The target is a DUF488 domain-containing protein from Eubacteriales.

Target sequence: MKKRIFTGNYEECKIGNLISISGDRGKSVGFTGKSIPQLAPKRKFWEIWHNNIGKIPEEQNNRYYIEEYYKQVLSQIDIEEVLKDEKDPILLCYEKEGQFCHRHVLAEFINLKYGIYVPDISISEDLEIIEHKKPEYIREILQKLMEKEVER

Starting minibinder sequence: QSRREVIKELRKEIEKKAKGMSFKDAKKEVEKLVKEKPELSDIDVSHQLEENLINGKIVHYLVPQFIPKKLEPGDELFFIALVKIKSV

Modelled complex:
């Protein structure tokens, strides 16, 4: 797959080919653009993860989320097909810089599967791109999950 | 002159030269100006169309995005969207 793909959040990305990957399509913040709901988390594991915020160690909670998002969404979907007609998309969810989000898991999965670097970005008021780091443990967890599938 | 500064100056030049052009002509002008800058040889122009509601009217803008031909970690990214060019 030969494509440029970005991730970002609704508040900090207001220009470009903006596409929601949230379950509510960004409606809570008034987003009215395109969506790819097939890339959204499933409600049940999202609710479990959300209810555990602040109650268990963050990385432990995020490991659960990564594993379920991989199992129920990423491993089931042809990302090349769902993005085939999108030029330079910015895939959006709610969480701001420094907050864990399924967009980070998606970005690392695309990189591991297709060799495409997917930066997580914001766009400043001066129209400059700012790249944000993703937690390194996301990639580690995904690599292990994907290796288990190959072993079979 | 850094590539970021070249892009910022190019944005100003585009705003001036593309004023009043059709989208077809504005696309050609933007692509010409980018090709004239050897510092931007690794940059593609991705033209997006944007709609805004202004004073009860839908206004269309051409949004040229300057995007690296290949996205790589570690270096600064260039502007995704630089200039809104209003439709006639």
């Amino acid at each position: 797959m030969k494509k440029r793909i970005f991730t970002g959040n609704y508040e900090e990305c207001k220009i470009g080919n903006l596409i929601s990957i949230s379950g509510d399509r960004g409606k809570s913040v008034g987003f009215t653009g395109k969506s790819i709901p097939q890339l959204a988390p499933k409600r049940k594991f999202w609710e479990i993860w959300h209810n555990n915020i602040g109650k268990i160690p963050e990385e432990q909670n995020n490991r659960y989320y990564i594993e379920e998002y991989y199992k129920q969404v990423l491993s089931q979907i042809d990302i090349e097909e769902v993005l085939k007609d999108e030029k330079d998309p910015i895939l959006l969810c709610y969480e701001k810089e420094g907050q864990f989000c399924h967009r980070h898991v998606l970005a690392e999965f695309i990189n591991l599967k297709y060799g495409i670097y997917v930066p997580d970005i914001s766009i400043s008021e001066d129209l400059e791109i700012i790249e944000h780091k993703k937690p390194e443990y996301i990639r580690e967890i995904l690599q292990k999950l994907m290796e288990k599938e190959v072993e079979r | 002159q850094s590539r970021r500064e070249v892009i910022k100056e190019l944005r100003k030049e585009i705003e001036k030269k593309a004023k009043g052009m059709s989208f077809k002509d504005a696309k050609k002008e933007v692509e010409k100006l980018v090709k004239e800058k050897p510092e931007l040889s690794d940059i593609d122009v991705s033209h997006q169309l944007e709609e805004n509601l202004i004073n009860g009217k839908i206004v269309h803008y051409l949004v040229p995005q300057f995007i690296p031909k290949k996205l790589e970690p570690g270096d600064e990214l260039f502007f995704i969207a630089l200039v809104k060019i209003k439709s006639v």

All structures and binding effects here come from computation rather than measurement.

## Candidate 1: I67A

Substituting alanine for the binder's I67 made the modelled interaction stronger. In the second strand, isoleucine had rested against the target's R4, F6 and D88. Alanine kept only the R4 contact but added a backbone hydrogen bond to it, as did binder D44 in place of its salt bridge. A smaller side chain may let the backbone approach more closely. I67A was carried forward.

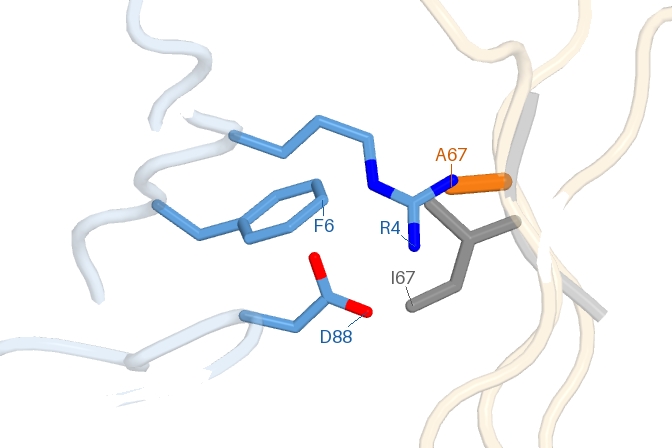
I67A beside R4, F6 and D88, with the old side chain gray, the new one orange and target residues blue. Throughout, dashed lines are the polar contacts of just the one model drawn; the description keeps to bonds found in a majority of the models.

## Candidate 2: V63A

V63A was computed to be highly unfavorable and was dropped. Valine, also in the second strand, had leaned on the target's I15. The variant could not be placed reliably, but alanine is probably too short to maintain that hydrophobic contact.

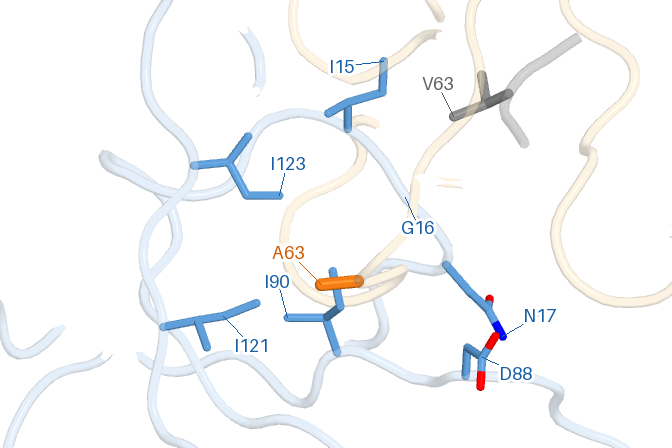
V63A laid onto the earlier pose, near target I15, G16, N17 and I90.

## Candidate 3: D44E and L77S

With D44E and L77S, the modelled interaction grew stronger, and both were kept. Position 44, in the first strand, retained its backbone hydrogen bond to target R4, while serine gave up the loop leucine's contacts with target P119 and I129. Elsewhere, binder Q65 and G74 gained hydrogen bonds to target D88 and E131. The interface may have resettled, though neither substitution can be credited alone.

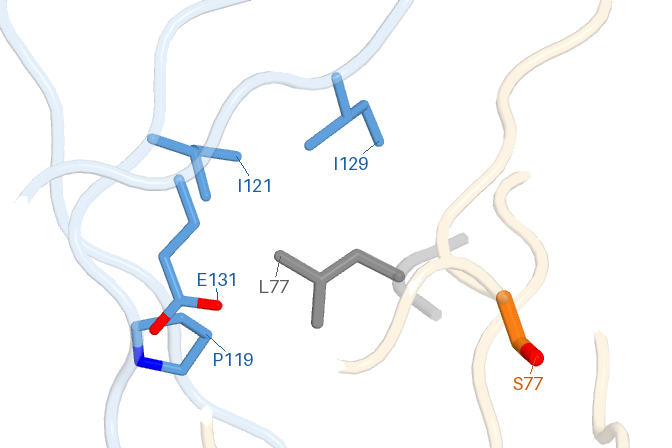
L77S near target P119, I121, I129 and E131.

## Candidate 4: K69H, E72M and L82G

Combining K69H, E72M and L82G left the modelled interaction much weaker, so the set was discarded. Loop residues K69 and E72 had only grazed the target, whereas L82, in the third strand, had touched its I15. Glycine removes that side chain and could loosen the strand, but without a dependable pose the cause stayed uncertain.

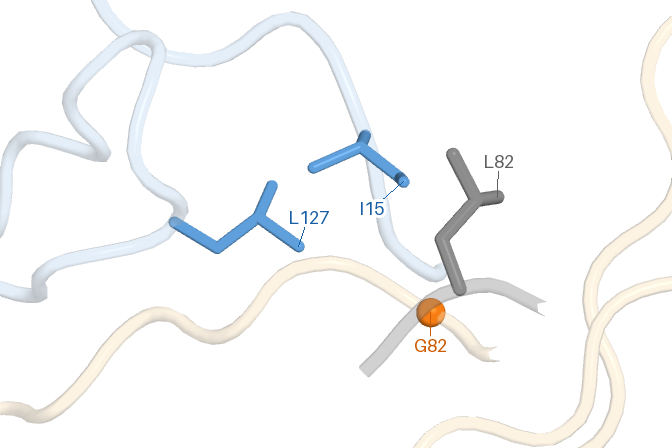
L82G overlaid on the earlier pose, with target I15 and L127.

## Candidate 5: Q65L and P68D

The pair Q65L and P68D was computed to be very unfavorable and went no further. Q65 had hydrogen-bonded to the backbone of target N17 and D88, and P68 had used its own backbone to bond with target R4. Leucine's side chain cannot form hydrogen bonds, and aspartate lacks proline's rigidity. Either might matter, as no trustworthy pose emerged.

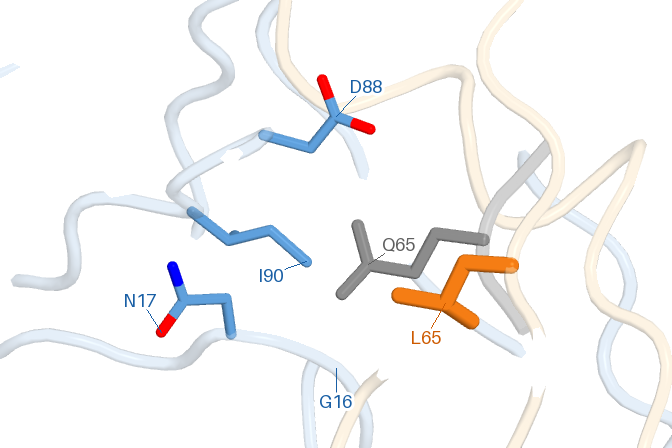
Q65L placed on the earlier pose, among target G16, N17, D88 and I90.

## Candidate 6: Q65M, E76N and I80M

Q65M, E76N and I80M together strengthened the modelled interaction and joined the best design so far. M65 traded glutamine's hydrogen bonds for contact with target F6 and D88, so those bonds were evidently dispensable. M80 kept isoleucine's contacts with target I15, I123 and I129 and added a main-chain hydrogen bond to L127, while N76 merely brushed E131. Flexible methionines plausibly suit this hydrophobic surface, though their contributions were not separated.

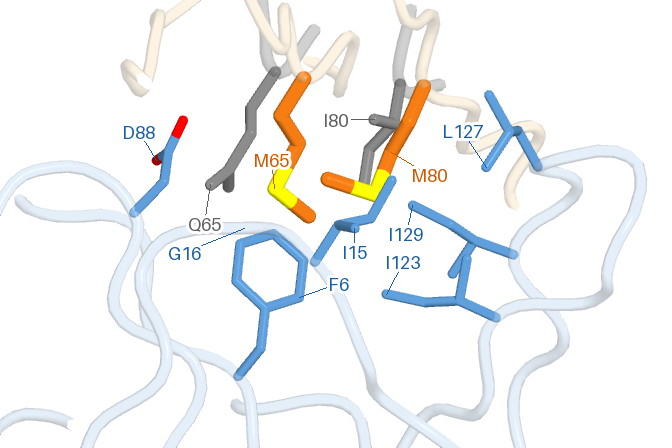
I80M and Q65M with target F6, I15, D88, I123, L127 and I129.

## Candidate 7: L53E and F78G

The substitutions L53E and F78G were computed to be favorable, and both were retained. Position 53 had no lasting target contact before or after. In the loop, F78 had lain against target P119 and I129; glycine instead bonded to I129 backbone to backbone, and binder M65 reached target I90 and I129. Removing the ring may have let the chains close up, although L53E could have helped indirectly.

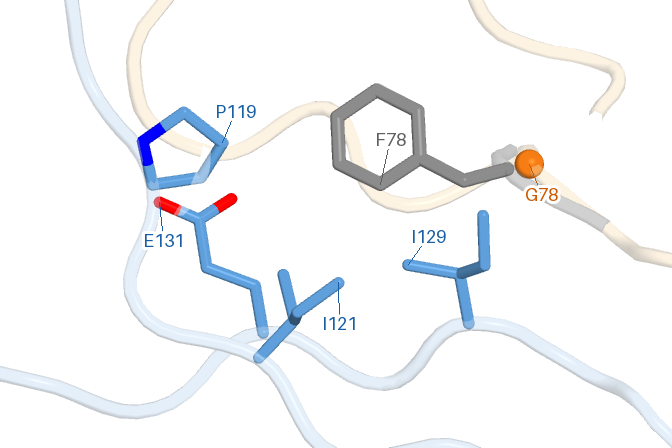
F78G beside target P119, I121, I129 and E131.

## Candidate 8: K69F and L82M

The modelled interaction weakened with K69F and L82M, and neither was adopted. Phenylalanine only skimmed target R4, as lysine had, and methionine made glancing contact with I15 and L127. Binder M65 lost its contact with target I90, a possible cost, but the new hydrophobic residues themselves offered little explanation.

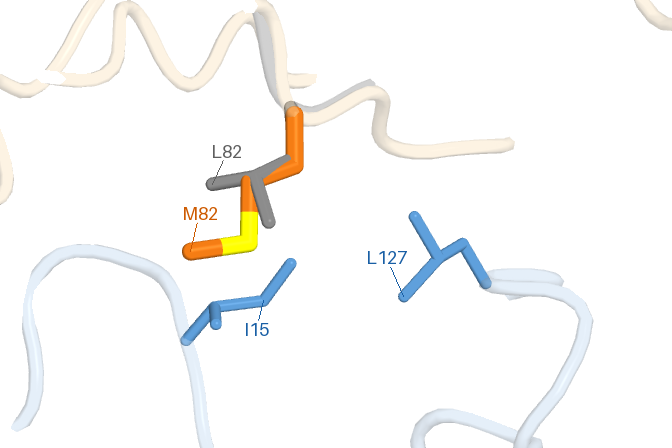
L82M near target I15 and L127.

## Candidate 9: R11Y, Q48Y and L71K

R11Y, Q48Y and L71K made the modelled interaction far weaker and were set aside. From the helix, R11 had hydrogen-bonded to the backbone of target D126 and L127. Q48 had sat against target G16 and N17, and L71 against R4, F6 and P119. Putting a charge into that last, largely nonpolar patch could be costly, but the variant had no reliable pose to inspect.

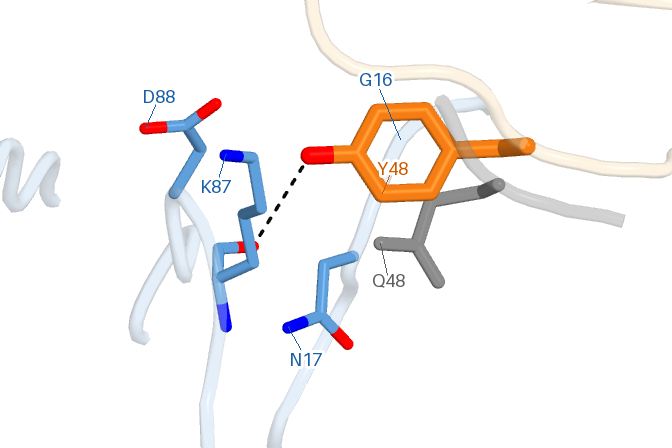
Q48Y with target G16, N17, K87 and D88.

## Candidate 10: K8R, E44D and L82M

K8R, E44D and L82M left the modelled interaction essentially unchanged and were not kept. Position 8 still made no persistent contact. D44 preserved the backbone bond to target R4 but lost glutamate's packing, while M82 settled against target I15. This tolerance of L82M suggests that K69F was the liability in candidate 8.

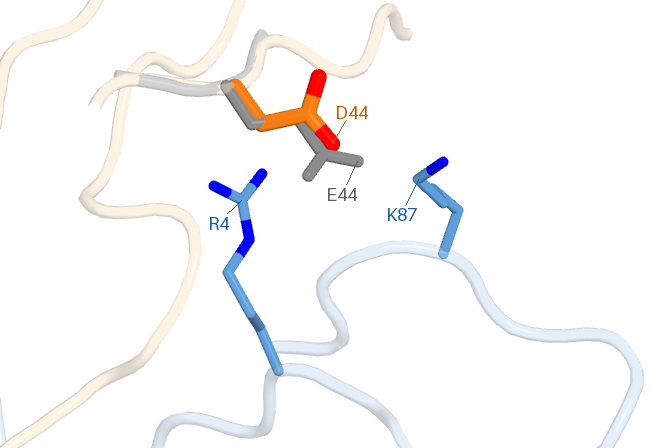
E44D next to target R4 and K87.

## Candidate 11: Q48Y and F79W

Pairing Q48Y with F79W was computed to be unfavorable, so neither was taken up. Tyrosine kept the contacts with target G16 and N17 and added a hydrogen bond to K87's backbone. Tryptophan pressed against target E128, which phenylalanine had only grazed. However, binder R11, S46 and M65 lost contacts with target L127, D88 and I90, respectively, perhaps because the bulkier rings shifted the fit.

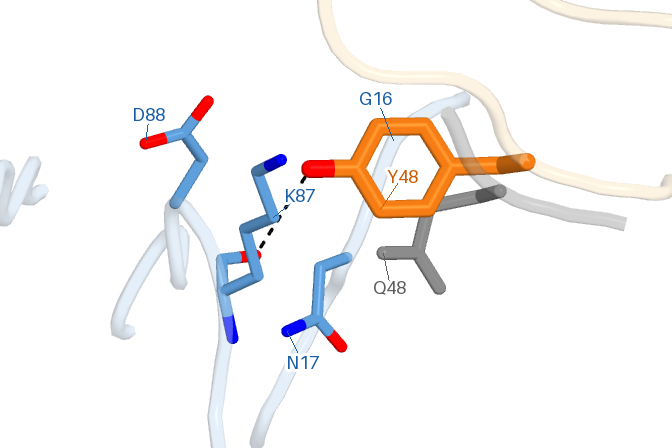
Q48Y alongside target G16, N17, K87 and D88.

## Candidate 12: A67I and M80I

Restoring the original isoleucines with A67I and M80I weakened the modelled interaction sharply, and the earlier residues stayed. I67 regained target F6 and D88, but binder M65 lost F6. I80 kept the main-chain bond to target L127 yet no longer reached I15. As in candidate 1, bulk at position 67 seemed a burden, though M80I may have shared the blame.

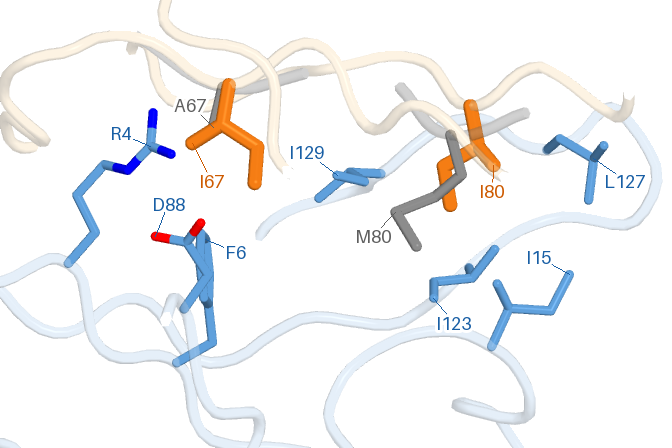
M80I and A67I among target R4, F6, I15, D88, I123, L127 and I129.

## Candidate 13: A67L and E72Q

A67L with E72Q was computed to be strongly unfavorable and was rejected. Leucine kept the backbone bond to target R4 and reached F6 and I129, while binder M65 lost target I90. Position 72 remained in light contact with target Y117. Crowding at position 67 again seemed the likelier cause.

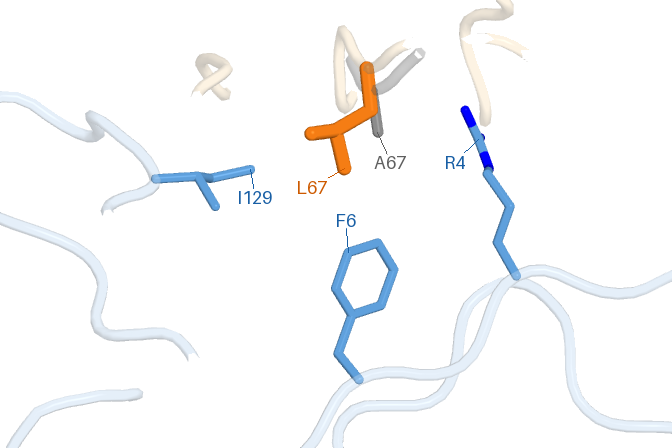
A67L against target R4, F6 and I129.

## Candidate 14: I58K

I58K made no appreciable difference to the modelled interaction and was not carried forward. Neither side chain at this second-strand position steadily touched the target, which probably explains why the added charge was tolerated.

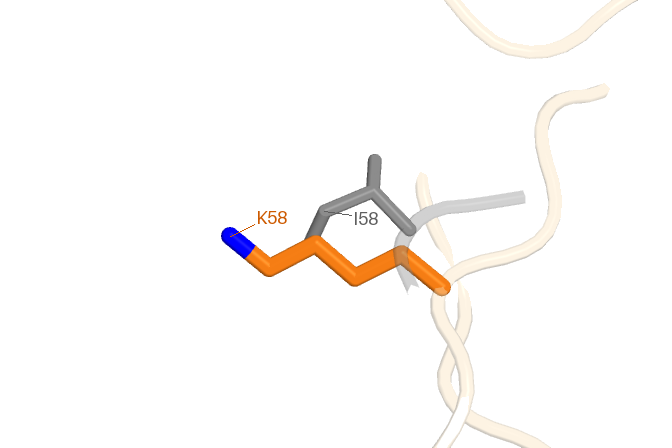
I58K, with no target residue close enough to be drawn.

## Candidate 15: E44Q

The substitution E44Q was computed to be neutral, and glutamate stayed. Glutamine made the same backbone hydrogen bond and packing contact with target R4. Despite the arginine beside it, position 44 apparently did not need a negative charge.

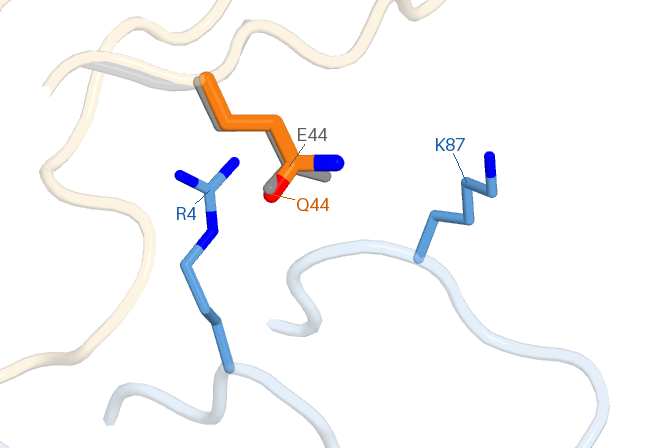
E44Q beside target R4 and K87.

## Candidate 16: E44D, G78A and F79S

After E44D, G78A and F79S, the modelled interaction was much weaker, and all were discarded. D44 lost hold of target R4. A78 met target F6 instead of bonding to I129, and S79 moved from the vicinity of target L127, E128 and I129 to a hydrogen bond with D88. This suggests that the binder slipped out of alignment. E44D had been tolerated before, making the other two likelier causes.

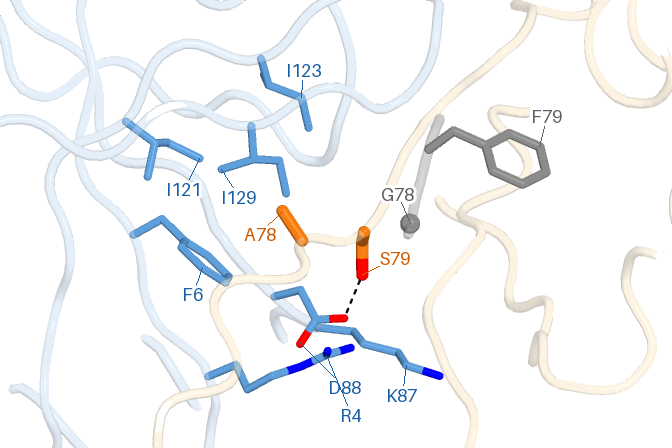
F79S and G78A, with the old binder laid onto the new pose, near target F6, D88 and I129.

## Candidate 17: E44Q and G78I

With E44Q and G78I the modelled interaction held about level, so the best design so far stood. Q44 behaved as before. I78 preserved the main-chain bond to target I129 and added side-chain contact with it. That bond therefore seemed more important than having glycine here.

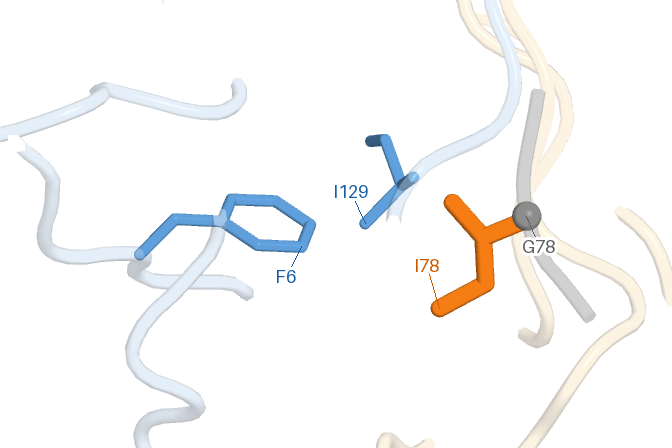
G78I with target F6 and I129.

## Candidate 18: R11Y and A67D

R11Y and A67D were computed to be very unfavorable together and were not retained. The binder took a different pose, with Y11 hydrogen-bonding to target R4 rather than D126 and L127, and D67 making no sustained contact. Losing arginine's bonds or placing a charge near target F6 and D88 could each explain the shift.

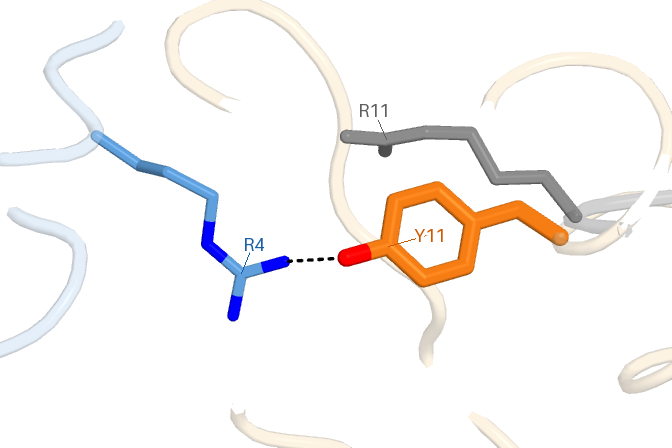
R11Y near target R4, with the old binder laid onto the new pose.

## What the predictions favor

The best design overall was candidate 7, carrying D44E, L53E, Q65M, A67 in place of I67, E76N, L77S, F78G and I80M. Its modelled interaction was much stronger than the starting design's, and its interface was predicted with confidence.

Final sequence: QSRREVIKELRKEIEKKAKGMSFKDAKKEVEKLVKEKPELSDIEVSHQLEENEINGKIVHYLVPMFAPKKLEPGDNSGFMALVKIKSV

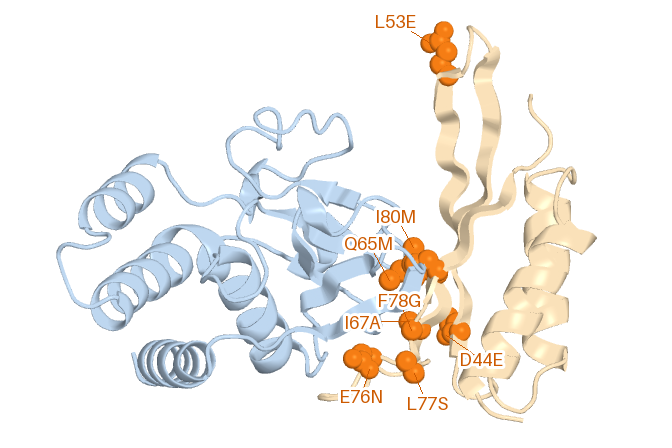
The final complex, with the target pale blue, the binder pale orange and side chains that differ from the start as orange spheres.

The predictions favor hydrophobic contact framed by backbone hydrogen bonds. Binder positions 44, 67 and 68 bonded through their backbones to target R4, while 78 and 80 paired with target I129 and L127. Position 67 did best with alanine, whereas 44 tolerated glutamate, glutamine or aspartate, and 78 glycine or isoleucine.

The favored nonpolar side chains were valine at 63 against target I15, methionine at 65 against F6, I90 and I129, and methionine at 80 against I15, I123 and I129. The binder's L71 and P73 covered target F6, P119 and Y117. Polar contacts came from binder R11 at the backbone of target D126 and L127, S46 at D88, and Q48 at G16 and N17.

The predictions argue against shrinking V63 or adding bulk at 67. Less certainly, since these substitutions came only in combinations, they discourage charge at 67 or 71, tyrosine at 11 or 48, glycine at 82, and replacing P68, K69 or F79.